# Side-chain substitutions in a nanobody against a Pseudomonas DUF4224 protein

A tryptophan, the only one in the target sequence, sat on a helix beside a patch of leucines and valines edged with charged residues. This was the modelled nanobody site on a DUF4224 domain-containing protein from Pseudomonas. All structures and binding outcomes here came from computational prediction, and none was measured.

Target sequence: MIFLTEEELRAVSGKQKPSAQLRWLIAEKVPHMVGGDGKPKVLREKVLERLTGEQHTRPEPKLRLAS

Starting nanobody: QVQLVESGGGLVQAGDSLRLSCAASGRTFSDYHYGWFRQALGKEREFVAVIFRGVGLTYYTDSVKGRFTISRDNAKNTVYLQMNSLKPEDTAVYYCARIEAGIPIRRVYTHPGTYWGQGTQVTVSS

Numbering is sequential along each chain and follows no antibody scheme. In the starting model, the binder's CDR2 lay against target E7, E8, A11, V12 and the helix bearing R44 to T52, while CDR3 reached target V12, W24, E28, L51 and T52. Each round altered the template, meaning the best design so far.

## Round 1: L57→S

When assessed, L57→S was predicted to underperform the template. The binder's leucine had rested against target E8 and R44, whereas the serine variant could not be placed reliably. Charged side chains have nonpolar stems, and serine was probably too short and polar to cover them. Leucine stayed.

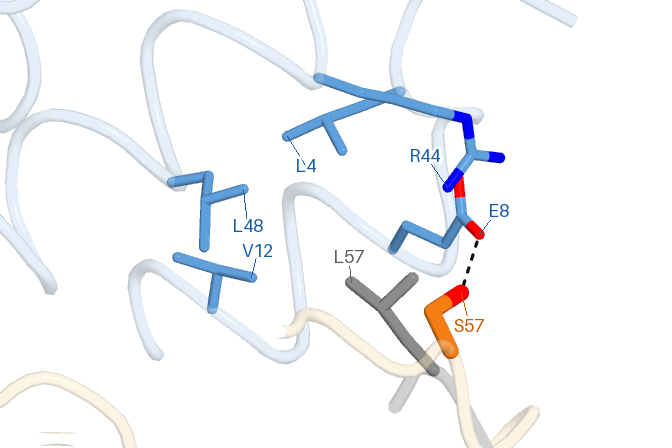
L57→S beside target E8 and R44, with the old side chain gray, the new one orange and target residues blue. Each close-up shows one of several predicted models, with close polar atoms joined by dashes; the text follows the consensus of the predictions, so the two can differ.

## Round 2: H33→Y/V55→I/G102→P

H33→Y/V55→I/G102→P probably impaired binding, according to the model, and was dropped. Binder H33 had hydrogen-bonded to the backbone of target A11, and V55 had lain on target E7 and E8. The binder's G102 backbone had bonded to target W24 and the V12 backbone. No dependable pose emerged. Proline lacks an amide hydrogen and restricts the backbone, making it a plausible but unproven cause.

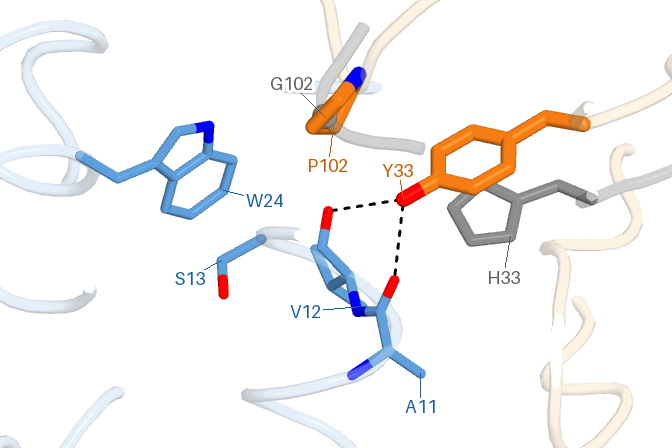
G102→P and H33→Y with target A11, V12, S13 and W24.

## Round 3: F52→Y/G102→L

The binder with F52→Y/G102→L fell below the template in predicted binding and was discarded. Binder F52 had covered target V12, L48 and L51, nonpolar surroundings that might disfavor a tyrosine hydroxyl. Leucine could also have disturbed the backbone bonds of binder G102. The variant's placement was too uncertain to tell.

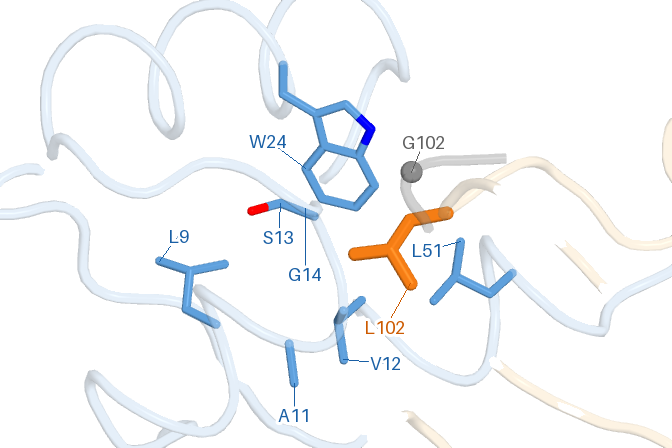
G102→L, with the variant laid onto the earlier design's pose, near target V12, S13, G14 and W24.

## Round 4: R53→Y/G102→L

With R53→Y/G102→L, predicted affinity diminished, so the template stood. Binder R53 had leaned on target A11, and the variant found no convincing pose. This repeat of G102→L with a different partner suggested that a backbone held so close to target V12 and W24 left little room for a side chain.

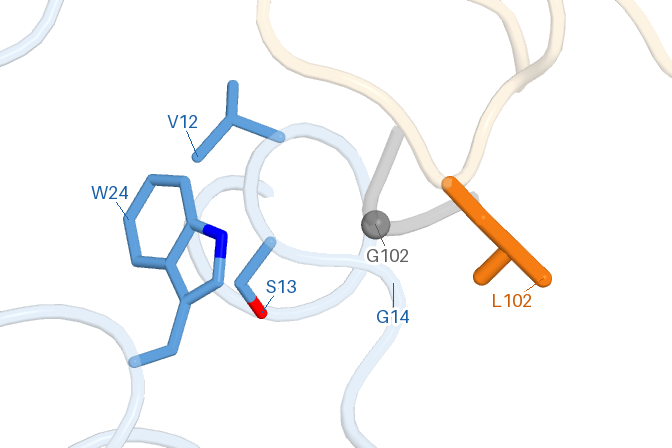
G102→L with target V12, S13, G14 and W24.

## Round 5: F52→L/R106→H/Y109→F

On assessment, F52→L/R106→H/Y109→F was predicted to trail the template and was set aside. Binder F52 had supplied an aromatic surface, R106 had shared a backbone hydrogen bond with target L51, and Y109 had made no lasting contact. Leucine may have filled the phenylalanine's space poorly, but no trustworthy pose showed this.

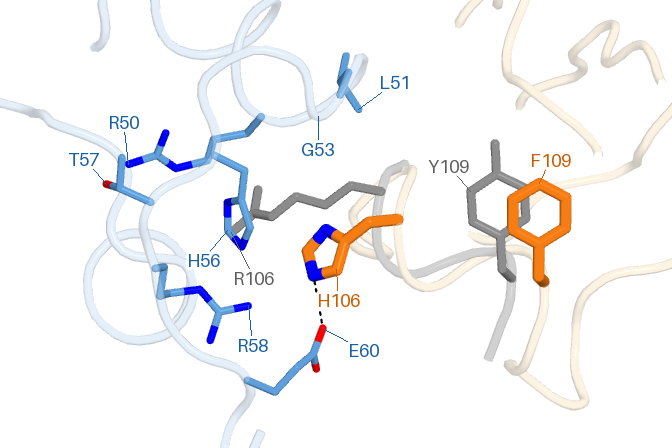
R106→H and Y109→F with target residues including R50, L51 and G53.

## Round 6: H33→N/P104→T/T110→G

H33→N/P104→T/T110→G probably made no difference to modelled binding, and the template was retained. The pose shifted, and binder N33 only grazed target A11, where histidine had made a hydrogen bond. Binder T104 met target E28 and L51 as proline had, while position 110 still lacked a steady contact. These positions seemed tolerant, unless opposing effects cancelled.

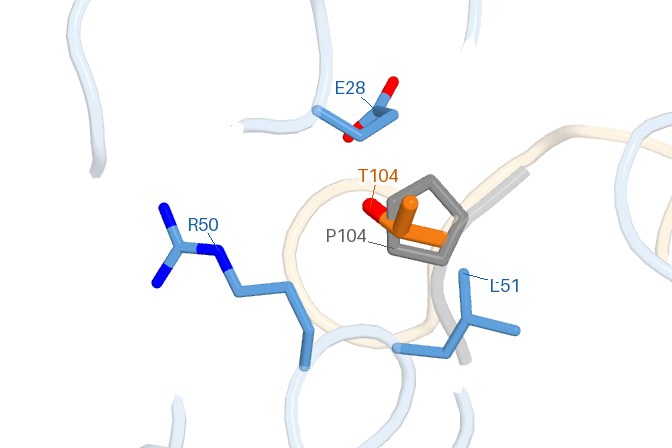
P104→T with target E28, R50 and L51.

## Round 7: V55→T/G102→L/P104→W

The binder with V55→T/G102→L/P104→W underperformed the template in prediction and was not kept. Threonine added polarity where valine had met target E7 and E8, and tryptophan added bulk where proline had met target E28 and L51. The pose was unresolved, and losing binder G102 might have sufficed to explain the decline.

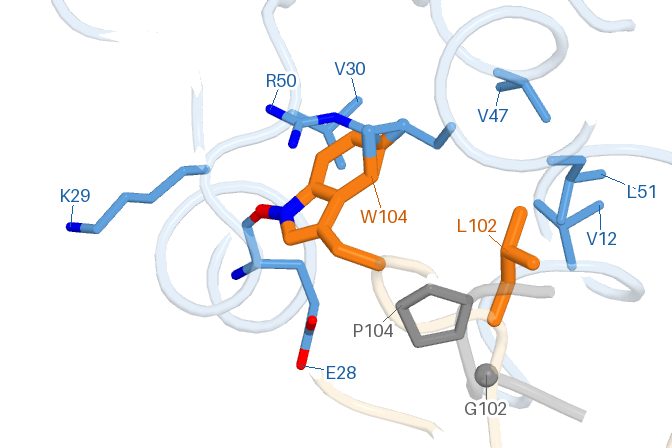
P104→W and G102→L with target V12, E28, V30, R50 and L51.

## Round 8: G102→L/I105→L

For G102→L/I105→L, computed affinity fell, leaving the template unchanged. Binder I105 had contacted target L51 and T52 and bonded to the L51 backbone, but the variant had no reliable pose. Every replacement of binder G102 had now fared worse, which implicated that position even though it was never changed alone.

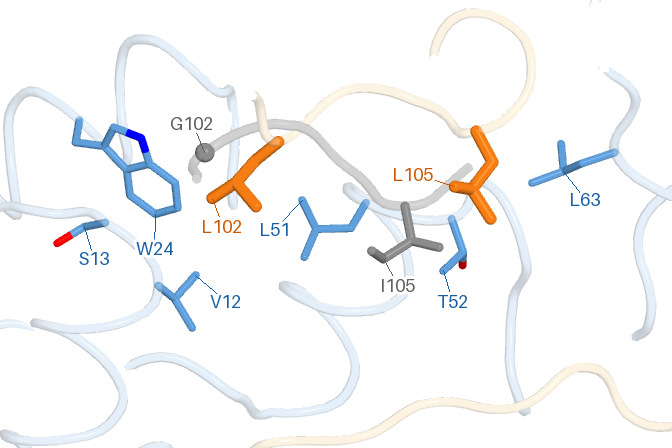
G102→L and I105→L with target V12, W24, L51 and T52.

## Round 9: R53→W

Assessed alone, R53→W was predicted to outperform the template and was carried forward. The binder's arginine had rested on target A11, yet tryptophan made no consistent target contact. The contacts did not explain the gain.

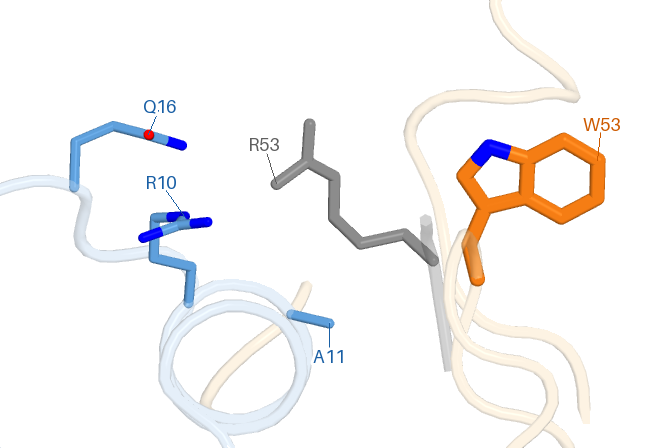
R53→W with target R10, A11 and Q16.

## Round 10: P104→L/I105→G

P104→L/I105→G probably improved binding, as modelled, and entered the template. Binder P104 had lain on target E28 and L51, whereas L104 settled against W24 and R50. Binder position 105 gave up its packing on target L51 and T52, and its backbone hydrogen bond moved from L51 to R50.

The pose shifted as well. Binder Y59 left target T52, gained V47 and R44, and hydrogen-bonded to the R44 backbone, while binder F52 lost target L48. Leucine suits an indole ring and an arginine stem, and a flexible glycine next door may have helped it reach them.

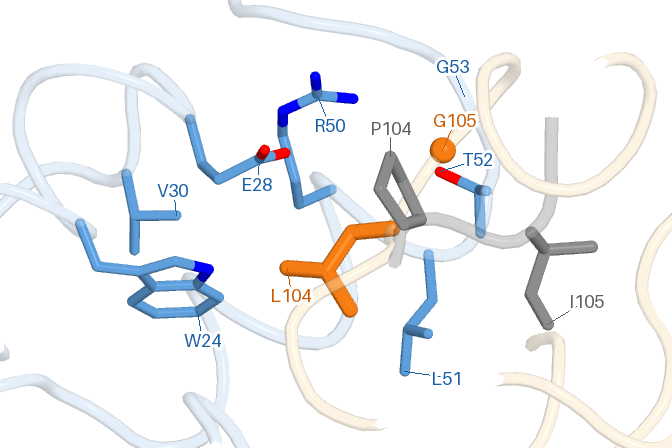
P104→L and I105→G with target W24, E28, R50, L51 and T52.

## Round 11: Y59→V

The binder with Y59→V was expected to underperform the template, so tyrosine remained. It had spanned target R44, V47, L48 and L51 and bonded to the R44 backbone, whereas valine reached only L48. Binder L104 gained contact with target E28, but valine was apparently too short for this stretch of helix.

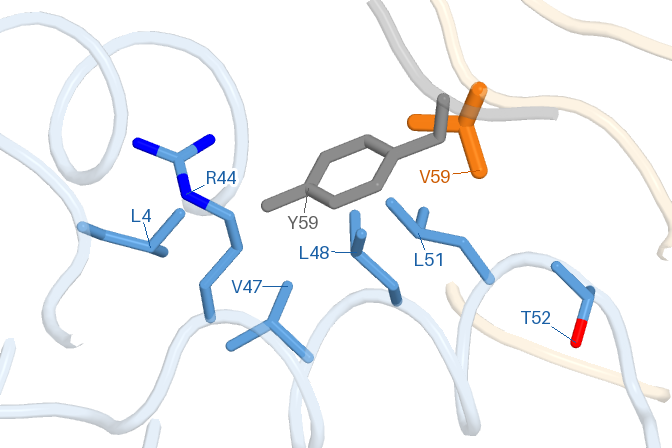
Y59→V with target R44, V47, L48 and L51.

## Round 12: L104→A

After L104→A, predicted affinity dropped, and leucine was kept. Alanine touched target L51 in place of W24 and R50, and the pose slid toward its earlier arrangement. Binder Y59 exchanged target R44 and V47 for T52, binder F52 regained target L48, and binder G105 bonded to the target's L51 backbone. This single substitution suggested that the leucine side chain held the newer pose in place.

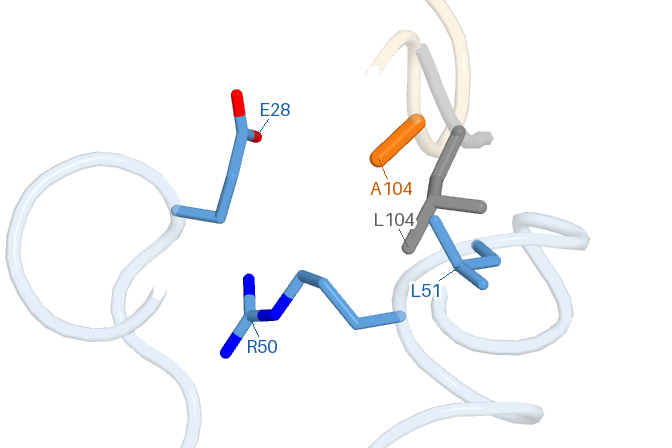
L104→A, with the old binder laid onto the new pose, near target E28, R50 and L51.

## Round 13: Y34→F/Y59→L/E100→L

Once assessed, Y34→F/Y59→L/E100→L was predicted to beat the template and replaced it. Binder L59 lost tyrosine's hydrogen bond and its contact with target L51, but still covered R44, V47 and L48. Leucine plausibly offered the nonpolar reach that valine lacked. Binder positions 34 and 100 had no stable target contact before or after, though they could have contributed indirectly.

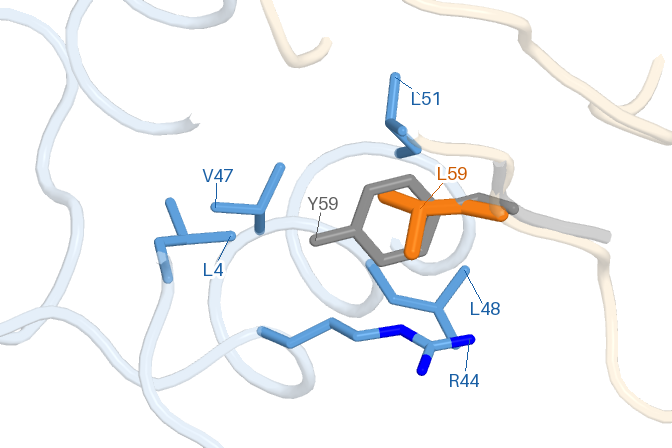
Y59→L with target R44, V47, L48 and L51.

## Round 14: V108→L

V108→L probably strengthened binding in the model and was adopted. The binder's valine had made no persistent contact, and the longer leucine just brushed target L51. It may have extended the nonpolar edge of the interface, although so light a touch explained little.

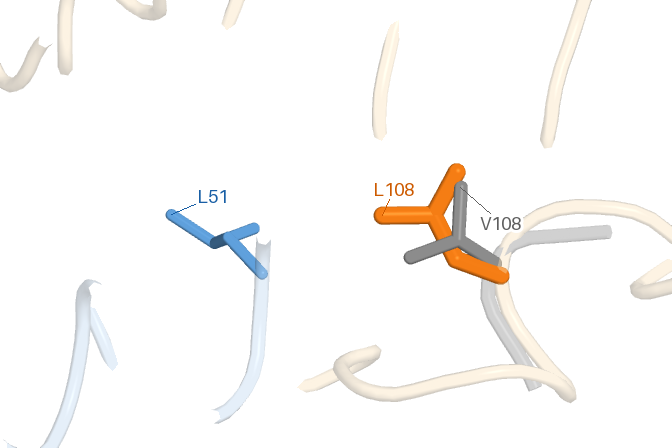
V108→L with target L51.

## Round 15: L57→F/L59→I/Y109→D

The binder with L57→F/L59→I/Y109→D fell far short of the template in predicted binding and was rejected. Binder L57 had fitted against target E8 and R44, and binder L59 against V47 and L48. Binder Y109 had skimmed target L51. With no credible new pose, the extra bulk, the altered branching and the charge near a nonpolar patch all remained possible causes.

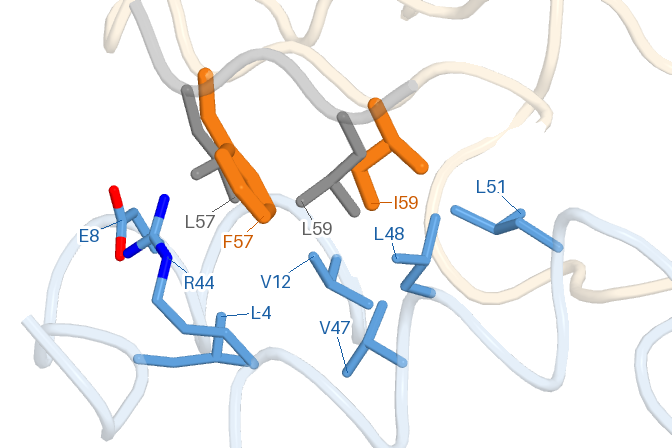
L57→F and L59→I with target E8, R44, V47 and L48.

## Round 16: W53→R/G56→D/A101→P

With W53→R/G56→D/A101→P, computed affinity improved, and this variant became the template. Binder position 53 still grazed target A11, position 101 still skirted target A11 to G14, and D56 lightly met target E8. Binder H33 lost its packing against target A11. Proline may have stiffened the loop next to binder G102, but these faint contacts did not account for the result. Tryptophan at binder position 53 was evidently dispensable in this combination.

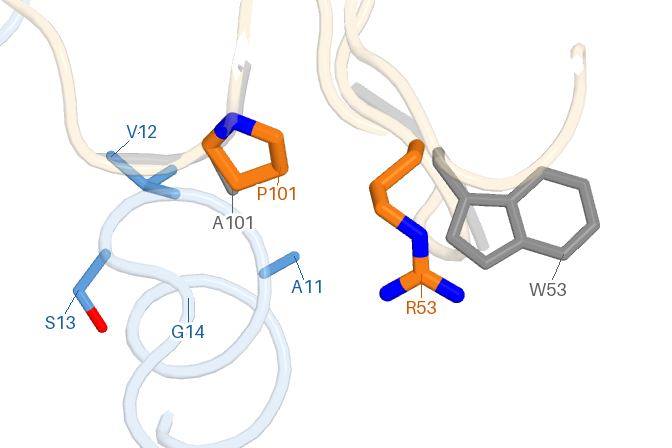
A101→P and W53→R with target A11, V12, S13 and G14.

## Round 17: L59→Y/L108→V

L59→Y/L108→V was predicted to impair binding greatly, and both leucines stayed. Binder L59 had covered target V47 and L48, whereas tyrosine lay on L48, E49 and T52, without its former bond to R44. Binder position 108 brushed target L51 either way. Target L48 passed from binder F47 to F52, and binder H33 gained a hydrogen bond to the target's V12 backbone. Tyrosine may have unsettled the fit along the helix, but round 14 suggested that valine also carried a cost.

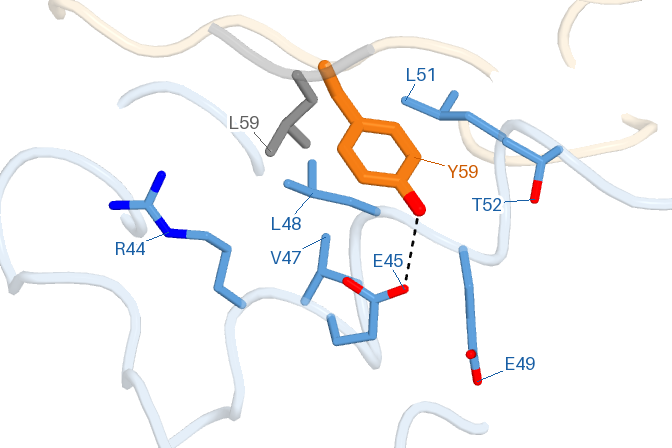
L59→Y with target V47, L48, E49 and T52.

## What the target wants from a binder

The best design came from round 16 and was predicted to bind far better than the start, with a confidently modelled interface. It carried Y34→F/G56→D/Y59→L/E100→L/A101→P/P104→L/I105→G/V108→L.

Final nanobody: QVQLVESGGGLVQAGDSLRLSCAASGRTFSDYHFGWFRQALGKEREFVAVIFRGVDLTLYTDSVKGRFTISRDNAKNTVYLQMNSLKPEDTAVYYCARILPGILGRRLYTHPGTYWGQGTQVTVSS

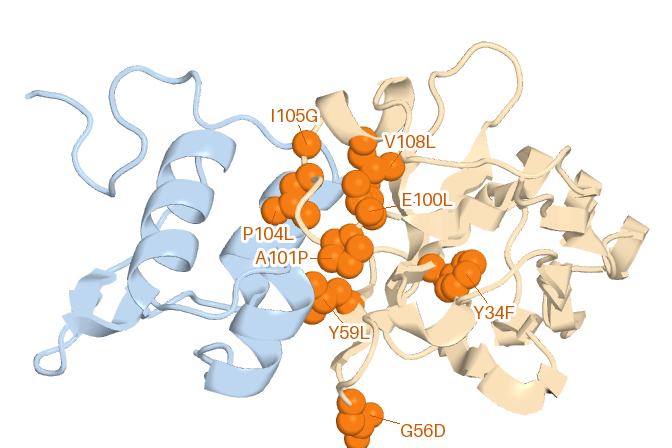
The final complex, with the target pale blue, the binder pale orange and side chains that differ from the start as orange spheres.

The predictions favored leucines on the binder: L57 against target E8 and R44, L59 against V47 and L48, L104 against W24, R50 and L51, and L108 at the edge. Binder F47 added an aromatic surface for target L48, L51 and T52, as F52 did for target V12, while binder V55 covered target E7, E8 and A11.

The favored polar contacts mostly involved backbone atoms. Glycine suited binder position 102, bonded to target V12 and W24, and position 105, bonded to target R50. Binder H33 bonded to the target's A11 backbone, and target E28 accepted both a backbone hydrogen bond from binder L104 and a salt bridge from binder R107.

The predictions most clearly disfavored short side chains at binder positions 57, 59 and 104. On the less direct evidence of combined substitutions, they also argued against replacing binder G102 or F52, or putting aromatic rings in place of the leucines at 57 and 59.